Side-chain substitutions in a nanobody directed at an Amaryllidoideae mannose-specific lectin

The site on this mannose-specific lectin from Amaryllidoideae posed a mixed chemical problem. Its strands exposed aromatic and aliphatic side chains, which favor close nonpolar packing, while the adjoining loops carried both acids and arginines. A binder had to cover the first surface and accommodate the charges of the second. All structures and effects on binding described here were computed, and none was measured in an assay.

Target sequence: DNILYSGETLSPGEFLNNGRYVFIMQEDCNLVLYDVDKPIWATNTGGLDRRCHLSMQSDGNLVVYSPRNNPIWASNTGGENGNYVCVLQKDRNVVIYGTARWATGTNIH

Starting nanobody (VHH) sequence: QVQLVETGGGLVQPGGSLRLSCTASGFTLEDYENTWYRQAPGKQRELVAVITSYEGRANYTDSVRGRFTISRDNTKNMVYLQMNSLKPEDTAVYYCNVLGDSSWGQGTQVTVSS

Structure prediction before any mutation:
Amino acid sequence: DNILYSGETLSPGEFLNNGRYVFIMQEDCNLVLYDVDKPIWATNTGGLDRRCHLSMQSDGNLVVYSPRNNPIWASNTGGENGNYVCVLQKDRNVVIYGTARWATGTNIH
Amino acid sequence: QVQLVETGGGLVQPGGSLRLSCTASGFTLEDYENTWYRQAPGKQRELVAVITSYEGRANYTDSVRGRFTISRDNTKNMVYLQMNSLKPEDTAVYYCNVLGDSSWGQGTQVTVSS
């Protein structure tokens, strides 16, 4: 699974993966992108709390929350309510996308 | 001195089962997130499963979910990978490690072939 949809979370120990790349919400509250065993990018929030969760929000913000729902880290990309995806790509980038290009218009409520 | 040793690999038919074992010395596995990785010939090493510290919550890649089970025995300081319904695509060297650690063992070869 390489996509986190808006309204979804990564619980402690959960991850996105794409081949050798892993984007994991660690129990120490660090959010880390690994290339196998090498940390490539991190929020550097390890030790600030334990058992945080990562939320892809419907406002477009990607946020690490403490168990008490205090924000620990955010991408600071919040804006209009909509449908967003956080994608761990084959090129090792992690990208939030939100702009629709086409739809059937067949959604249900 | 920190060491992880993988055992339990072998040759098995498609649809068969194997249980891999990972023995740790020099540190307590329960204090860390433990992982299984695999590397097929000519392919990149990839994550298979993670088990969390203390609570022991397991997470898997889609390719193995429902077929593999990671577990930890804290009294023996061991981590296991129970592999069921094995497929030729599961053929690889399997490694256990602590998440984020760069020190790899020799691994254990799993070969699934008729």

Residues were numbered sequentially along each chain, not by an antibody scheme. In the starting model, the nanobody's framework lay against target F15, V22 and V36, its CDR1 and CDR2 met target E27, and its CDR3 reached target I24, Q26 and Y34. Each variant was made from, and compared with, the best design so far, called the baseline. All substitutions were in the binder.

The first variant, Y54E/G100F, changed a CDR2 tyrosine with no steady target contact and a CDR3 glycine that grazed target Y34 and D37. The pair was predicted to strongly disfavor complex formation and was discarded. No reliable pose emerged. An added acid near the acidic target loop, or a bulky ring in place of a flexible glycine, could have been responsible.

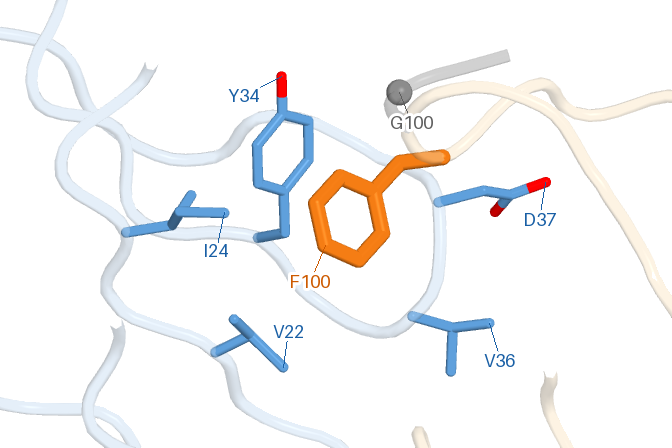
G100F near target V22, I24, Y34, V36 and D37, with the old side chain in gray, the new one in orange and target residues in blue. Here and below, any dashes link polar atoms that lie close in one sampled model; only those that persist from model to model count as bonds in the text.

S102E replaced a CDR3 serine that lay in marginal contact with target D37. Its predicted effect on binding was strongly negative, and the serine was kept. The complex could not be modeled with confidence. Repulsion between the new carboxylate and target D37 was a plausible cause.

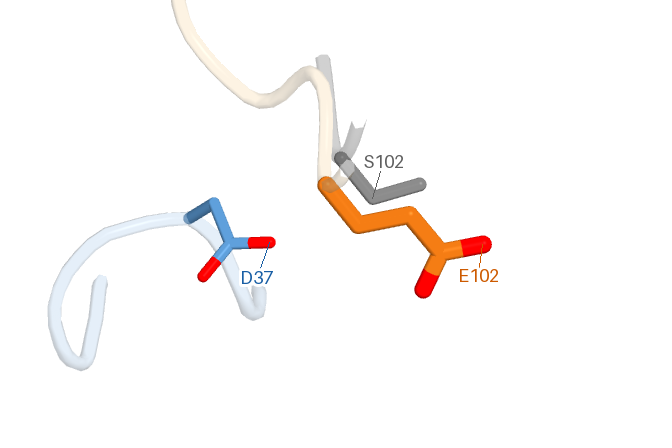
S102E beside target D37.

V50I added a methylene group to a CDR2 valine that rested on target F15. Modeling suggested that it greatly loosened binding relative to the baseline, which stayed in place. With no dependable pose, the cause remained uncertain, but so large a response to so conservative a change suggested little spare room here.

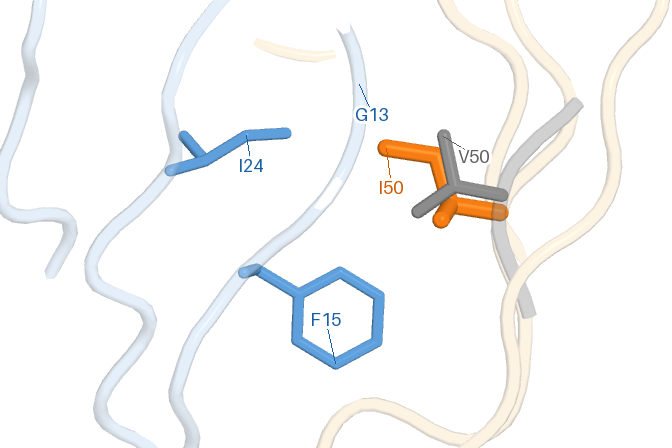
V50I with target G13, F15 and I24.

E33N/E55K altered two glutamates. Binder E33, in CDR1, lay against target E27 and hydrogen-bonded to its backbone despite their like charges, while binder E55, in CDR2, formed a salt bridge with target R51. Placed in the baseline, the pair shifted predicted binding sharply downward and was dropped. No convincing pose was found. Lysine would have turned an attraction to target R51 into a repulsion, although the shortened side chain at position 33 may also have mattered.

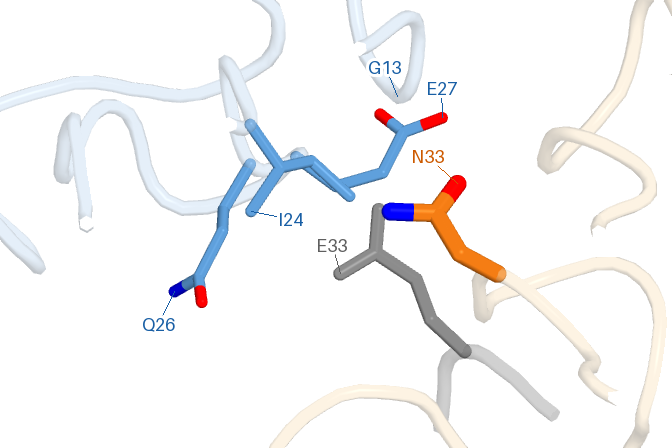
E33N with target G13, I24, Q26 and E27.

N59Y/G100H changed the CDR3 glycine near target Y34 and D37, along with a CDR2 asparagine that hydrogen-bonded to the backbone of target G13 and lay against target E14 and F15. Predicted engagement of the target waned severely, so the baseline stood. The binding mode was unresolved. Both substitutions added bulk, and tyrosine probably could not reproduce the short amide's hydrogen bond.

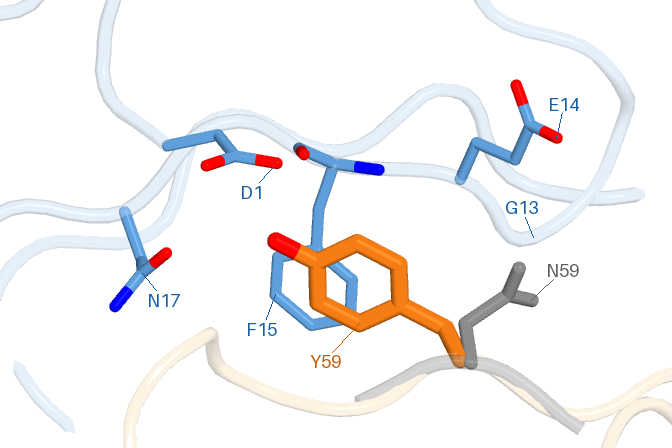
N59Y, laid onto the earlier design's pose, with target D1, G13, E14, F15 and N17.

Y32H replaced a CDR1 tyrosine that had no persistent contact with the target. Once it was introduced, the predicted interaction strengthened, and this variant became the baseline. The histidine made no persistent contact either, so the contacts did not explain the gain.

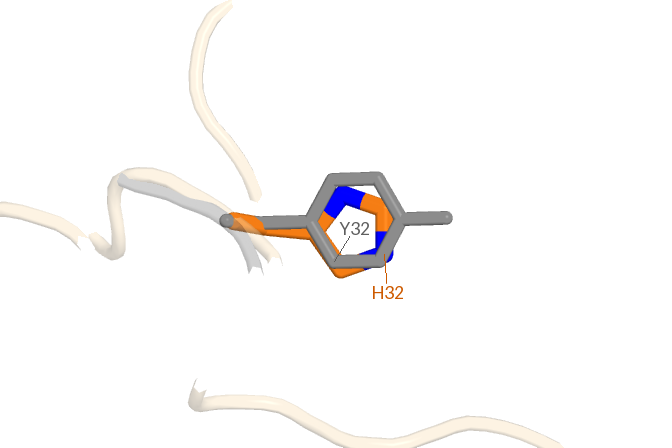
Y32H, with no target residue close enough to be drawn.

S53K/L99T changed a CDR2 serine that hydrogen-bonded to target E27 through both backbone and side chain, and a CDR3 leucine that covered target I24, Q26 and Y34. The combination was computed to disfavor complex formation heavily and was not retained. It gave no trustworthy pose. The smaller, more polar threonine may have covered the nonpolar patch poorly, but its effect could not be separated from that of the lysine.

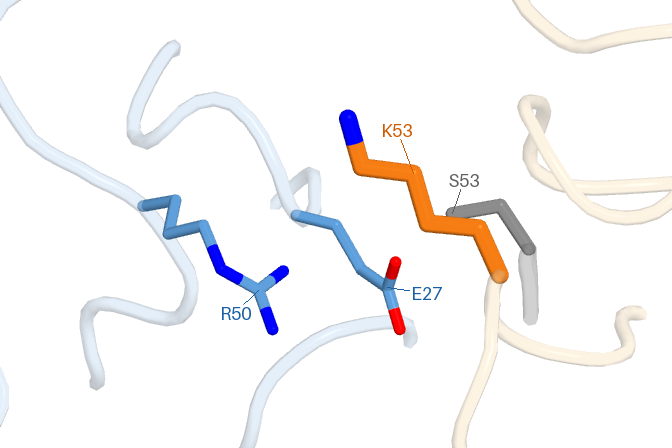
S53K near target E27 and R50.

S53R/Y54W changed the same serine, bonded to target E27, and the neighboring tyrosine, which lacked a steady contact. The predicted effect on binding was positive, and both substitutions entered the baseline. Binder R53 gave up the hydrogen bonds to target E27 and formed a salt bridge with target D28, while binder W54 lay across target E27, D28 and R50. Nearby, binder E55 gained a backbone hydrogen bond to target E27, and target Q26 exchanged its contact with binder L99 for one with binder E33. Charge pairing and the broad indole surface probably suited this loop, though neither substitution was tested alone.

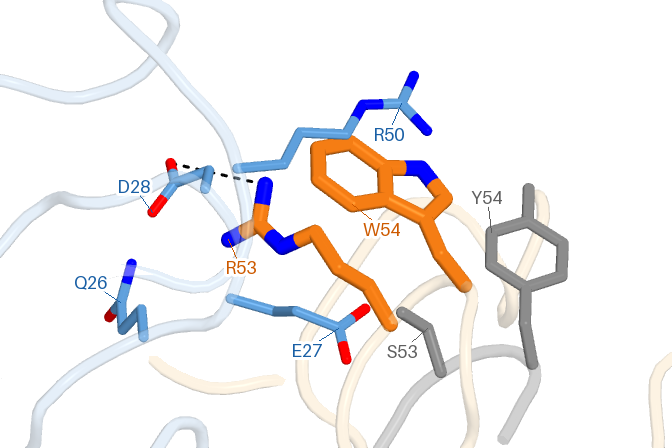
S53R and Y54W with target Q26, E27, D28 and R50.

T52S removed a methyl group from a CDR2 threonine that lay against target E27 and hydrogen-bonded to it. The modeled complex suggested looser binding than in the baseline, and the threonine stayed. Serine still touched target E27 but lost the hydrogen bond, and binder E33 lost its own bond to that residue's backbone. The methyl group may have held the hydroxyl in a useful orientation.

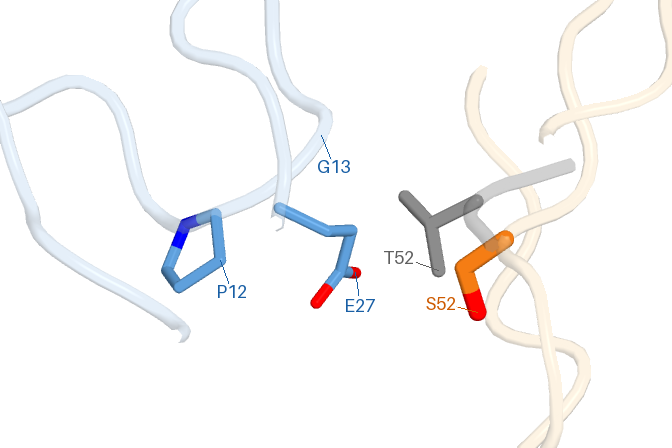
T52S with target P12, G13 and E27.

T52N/G100S changed that threonine at target E27 together with the glycine bordering target Y34 and D37. In the baseline, these substitutions produced a large unfavorable shift in predicted binding and were set aside. No pose was well supported. Asparagine may have missed the threonine's hydrogen-bond geometry. Every replacement of binder G100 had now accompanied a large loss, but always with a second substitution, so a need for glycine remained unproven.

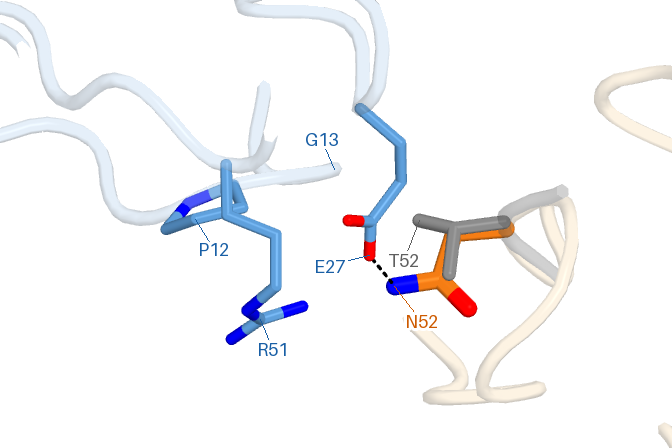
T52N with target P12, G13, E27 and R51.

W54N/L99M replaced the tryptophan lying on target E27, D28 and R50 and the leucine lying on target I24 and Y34. Modeled engagement fell steeply, and the baseline was unchanged. Binder N54 only brushed target E27 and R50, binder M99 kept target Y34 but not I24, and binder T52 lost its hold on target E27. The small amide probably could not replace the indole's packing surface.

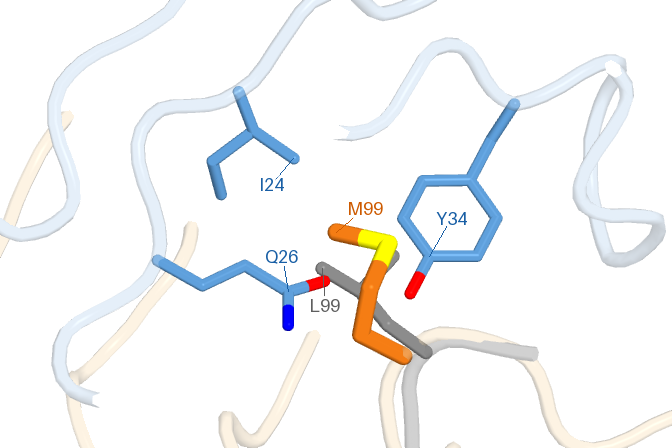
L99M with target I24, Q26 and Y34.

L99I/D101S changed the leucine on target I24 and Y34 and a CDR3 aspartate at the fringe of target D37. With the pair introduced, the computed interaction strengthened, and both were carried forward. Binder I99 touched the same residues as leucine had, and binder S101 remained marginal to target D37, so the contacts offered little explanation. Removal of a negative charge near that acid may have helped, as may the branching of isoleucine.

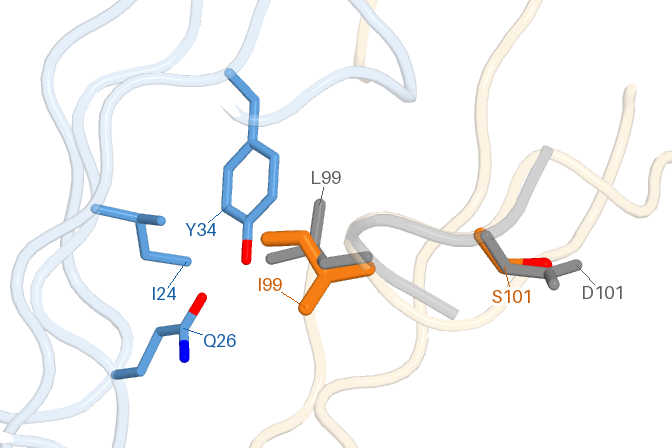
L99I and D101S with target I24, Q26 and Y34.

W54R/S101D replaced the tryptophan spanning target E27, D28 and R50 and returned aspartate to the position skirting target D37. The pair was predicted to strongly disfavor complex formation and was rejected. The model settled on no reliable pose. Arginine would have removed the aromatic surface and brought a positive charge near target R50, while aspartate would have restored a like charge near target D37.

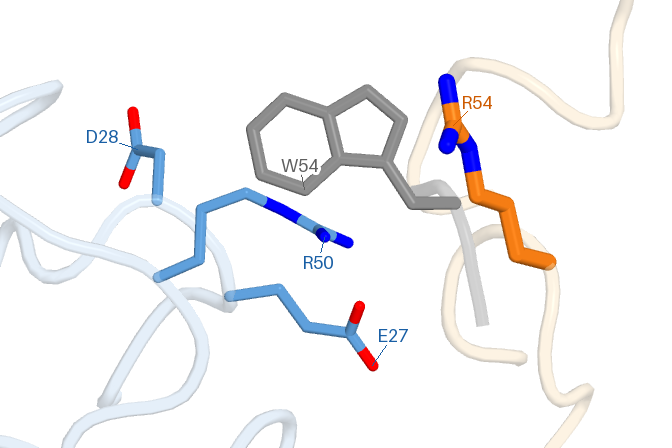
W54R with target E27, D28 and R50.

I99M exchanged the branched side chain on target I24 and Y34 for an unbranched one. Its predicted effect on binding was about neutral, and the baseline kept isoleucine. Methionine retained contact with target Y34 and lost target I24, apparently at little cost. This tolerance suggested that the earlier loss with W54N/L99M arose mainly at position 54.

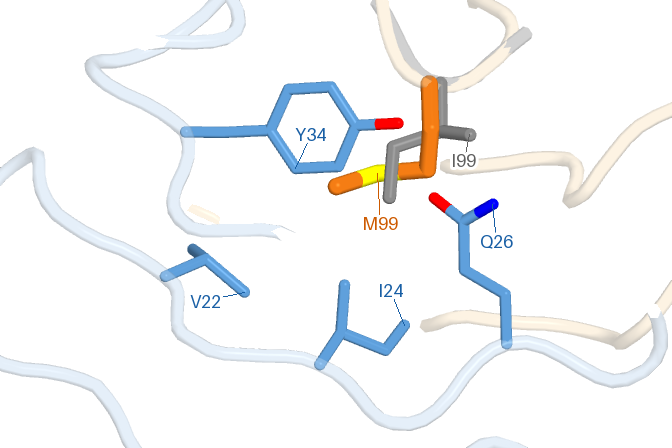
I99M with target V22, I24, Q26 and Y34.

W54Y/E55N changed the tryptophan on target E27, D28 and R50, and the glutamate that paired with target R51 and bonded to target E27 through its backbone. Modeling indicated much looser binding, and neither substitution was adopted. Binder Y54 held no steady contact, as in the starting design, and binder N55 barely reached target R51. Binder T52 also lost its hydrogen bond to target E27. The loss of both indole packing and a salt bridge probably loosened CDR2 as a whole.

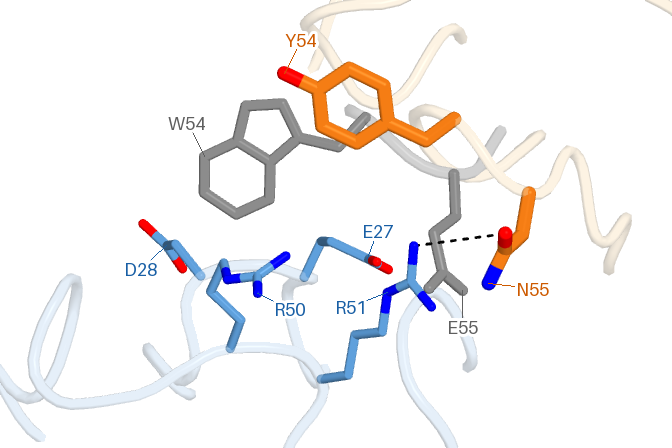
E55N and W54Y with target E27, D28, R50 and R51.

R53K/I99L changed the arginine paired with target D28 and the isoleucine on target I24 and Y34. Placed in the baseline, the pair shifted predicted binding unfavorably and was not kept. Binder K53 preserved the salt bridge, and binder L99 added contact with target Q26. However, binder T52 lost its hydrogen bond to target E27, and binder W54 no longer touched target D28. A positive charge alone may not have reproduced arginine's fit, although the leucine could also have contributed.

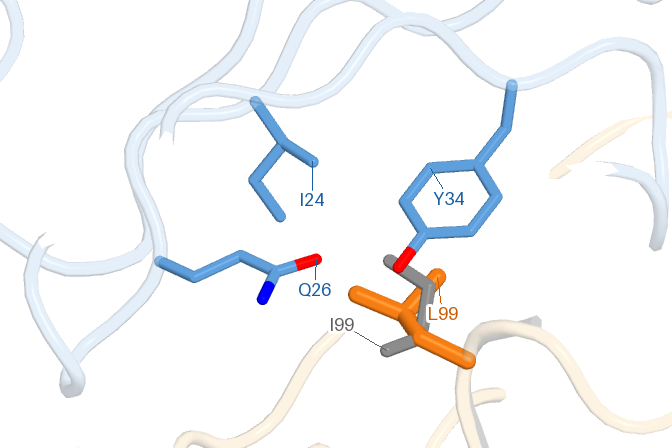
I99L with target I24, Q26 and Y34.

The best design overall carried Y32H/S53R/Y54W/L99I/D101S. It was predicted to bind far better than the starting nanobody, and its interface was modeled with confidence.

Final sequence: QVQLVETGGGLVQPGGSLRLSCTASGFTLEDHENTWYRQAPGKQRELVAVITRWEGRANYTDSVRGRFTISRDNTKNMVYLQMNSLKPEDTAVYYCNVIGSSSWGQGTQVTVSS

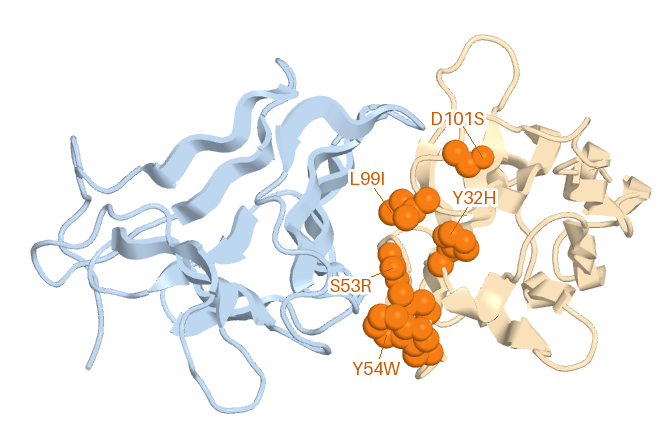
The whole final complex, with the target in pale blue, the binder in pale orange and side chains that differ from the start as orange spheres.

Taken together, the predictions favored a CDR2 closely matched to the target's charged loops: threonine at binder position 52 to hydrogen-bond to target E27, arginine at 53 for target D28, tryptophan at 54 across target E27, D28 and R50, and glutamate at 55 for target R51. On the strands, they favored valine at binder position 50 against target F15 and a nonpolar side chain at 99, isoleucine or methionine, against target Y34. Histidine was preferred at binder position 32 for reasons the contacts did not reveal. Binder E33 and N59 supplied hydrogen bonds to the target backbone, and framework residues Y37, L47 and W104, which were never varied, covered target F15, V22, V36 and D37.

The predictions argued against extra bulk at binder position 50, a serine at 52 and an acid at 102 near target D37. With less certainty, because these substitutions came in pairs, they also disfavored an acid at binder position 101, loss of the tryptophan at 54 or the glutamate at 55, and replacement of E33, N59 or G100.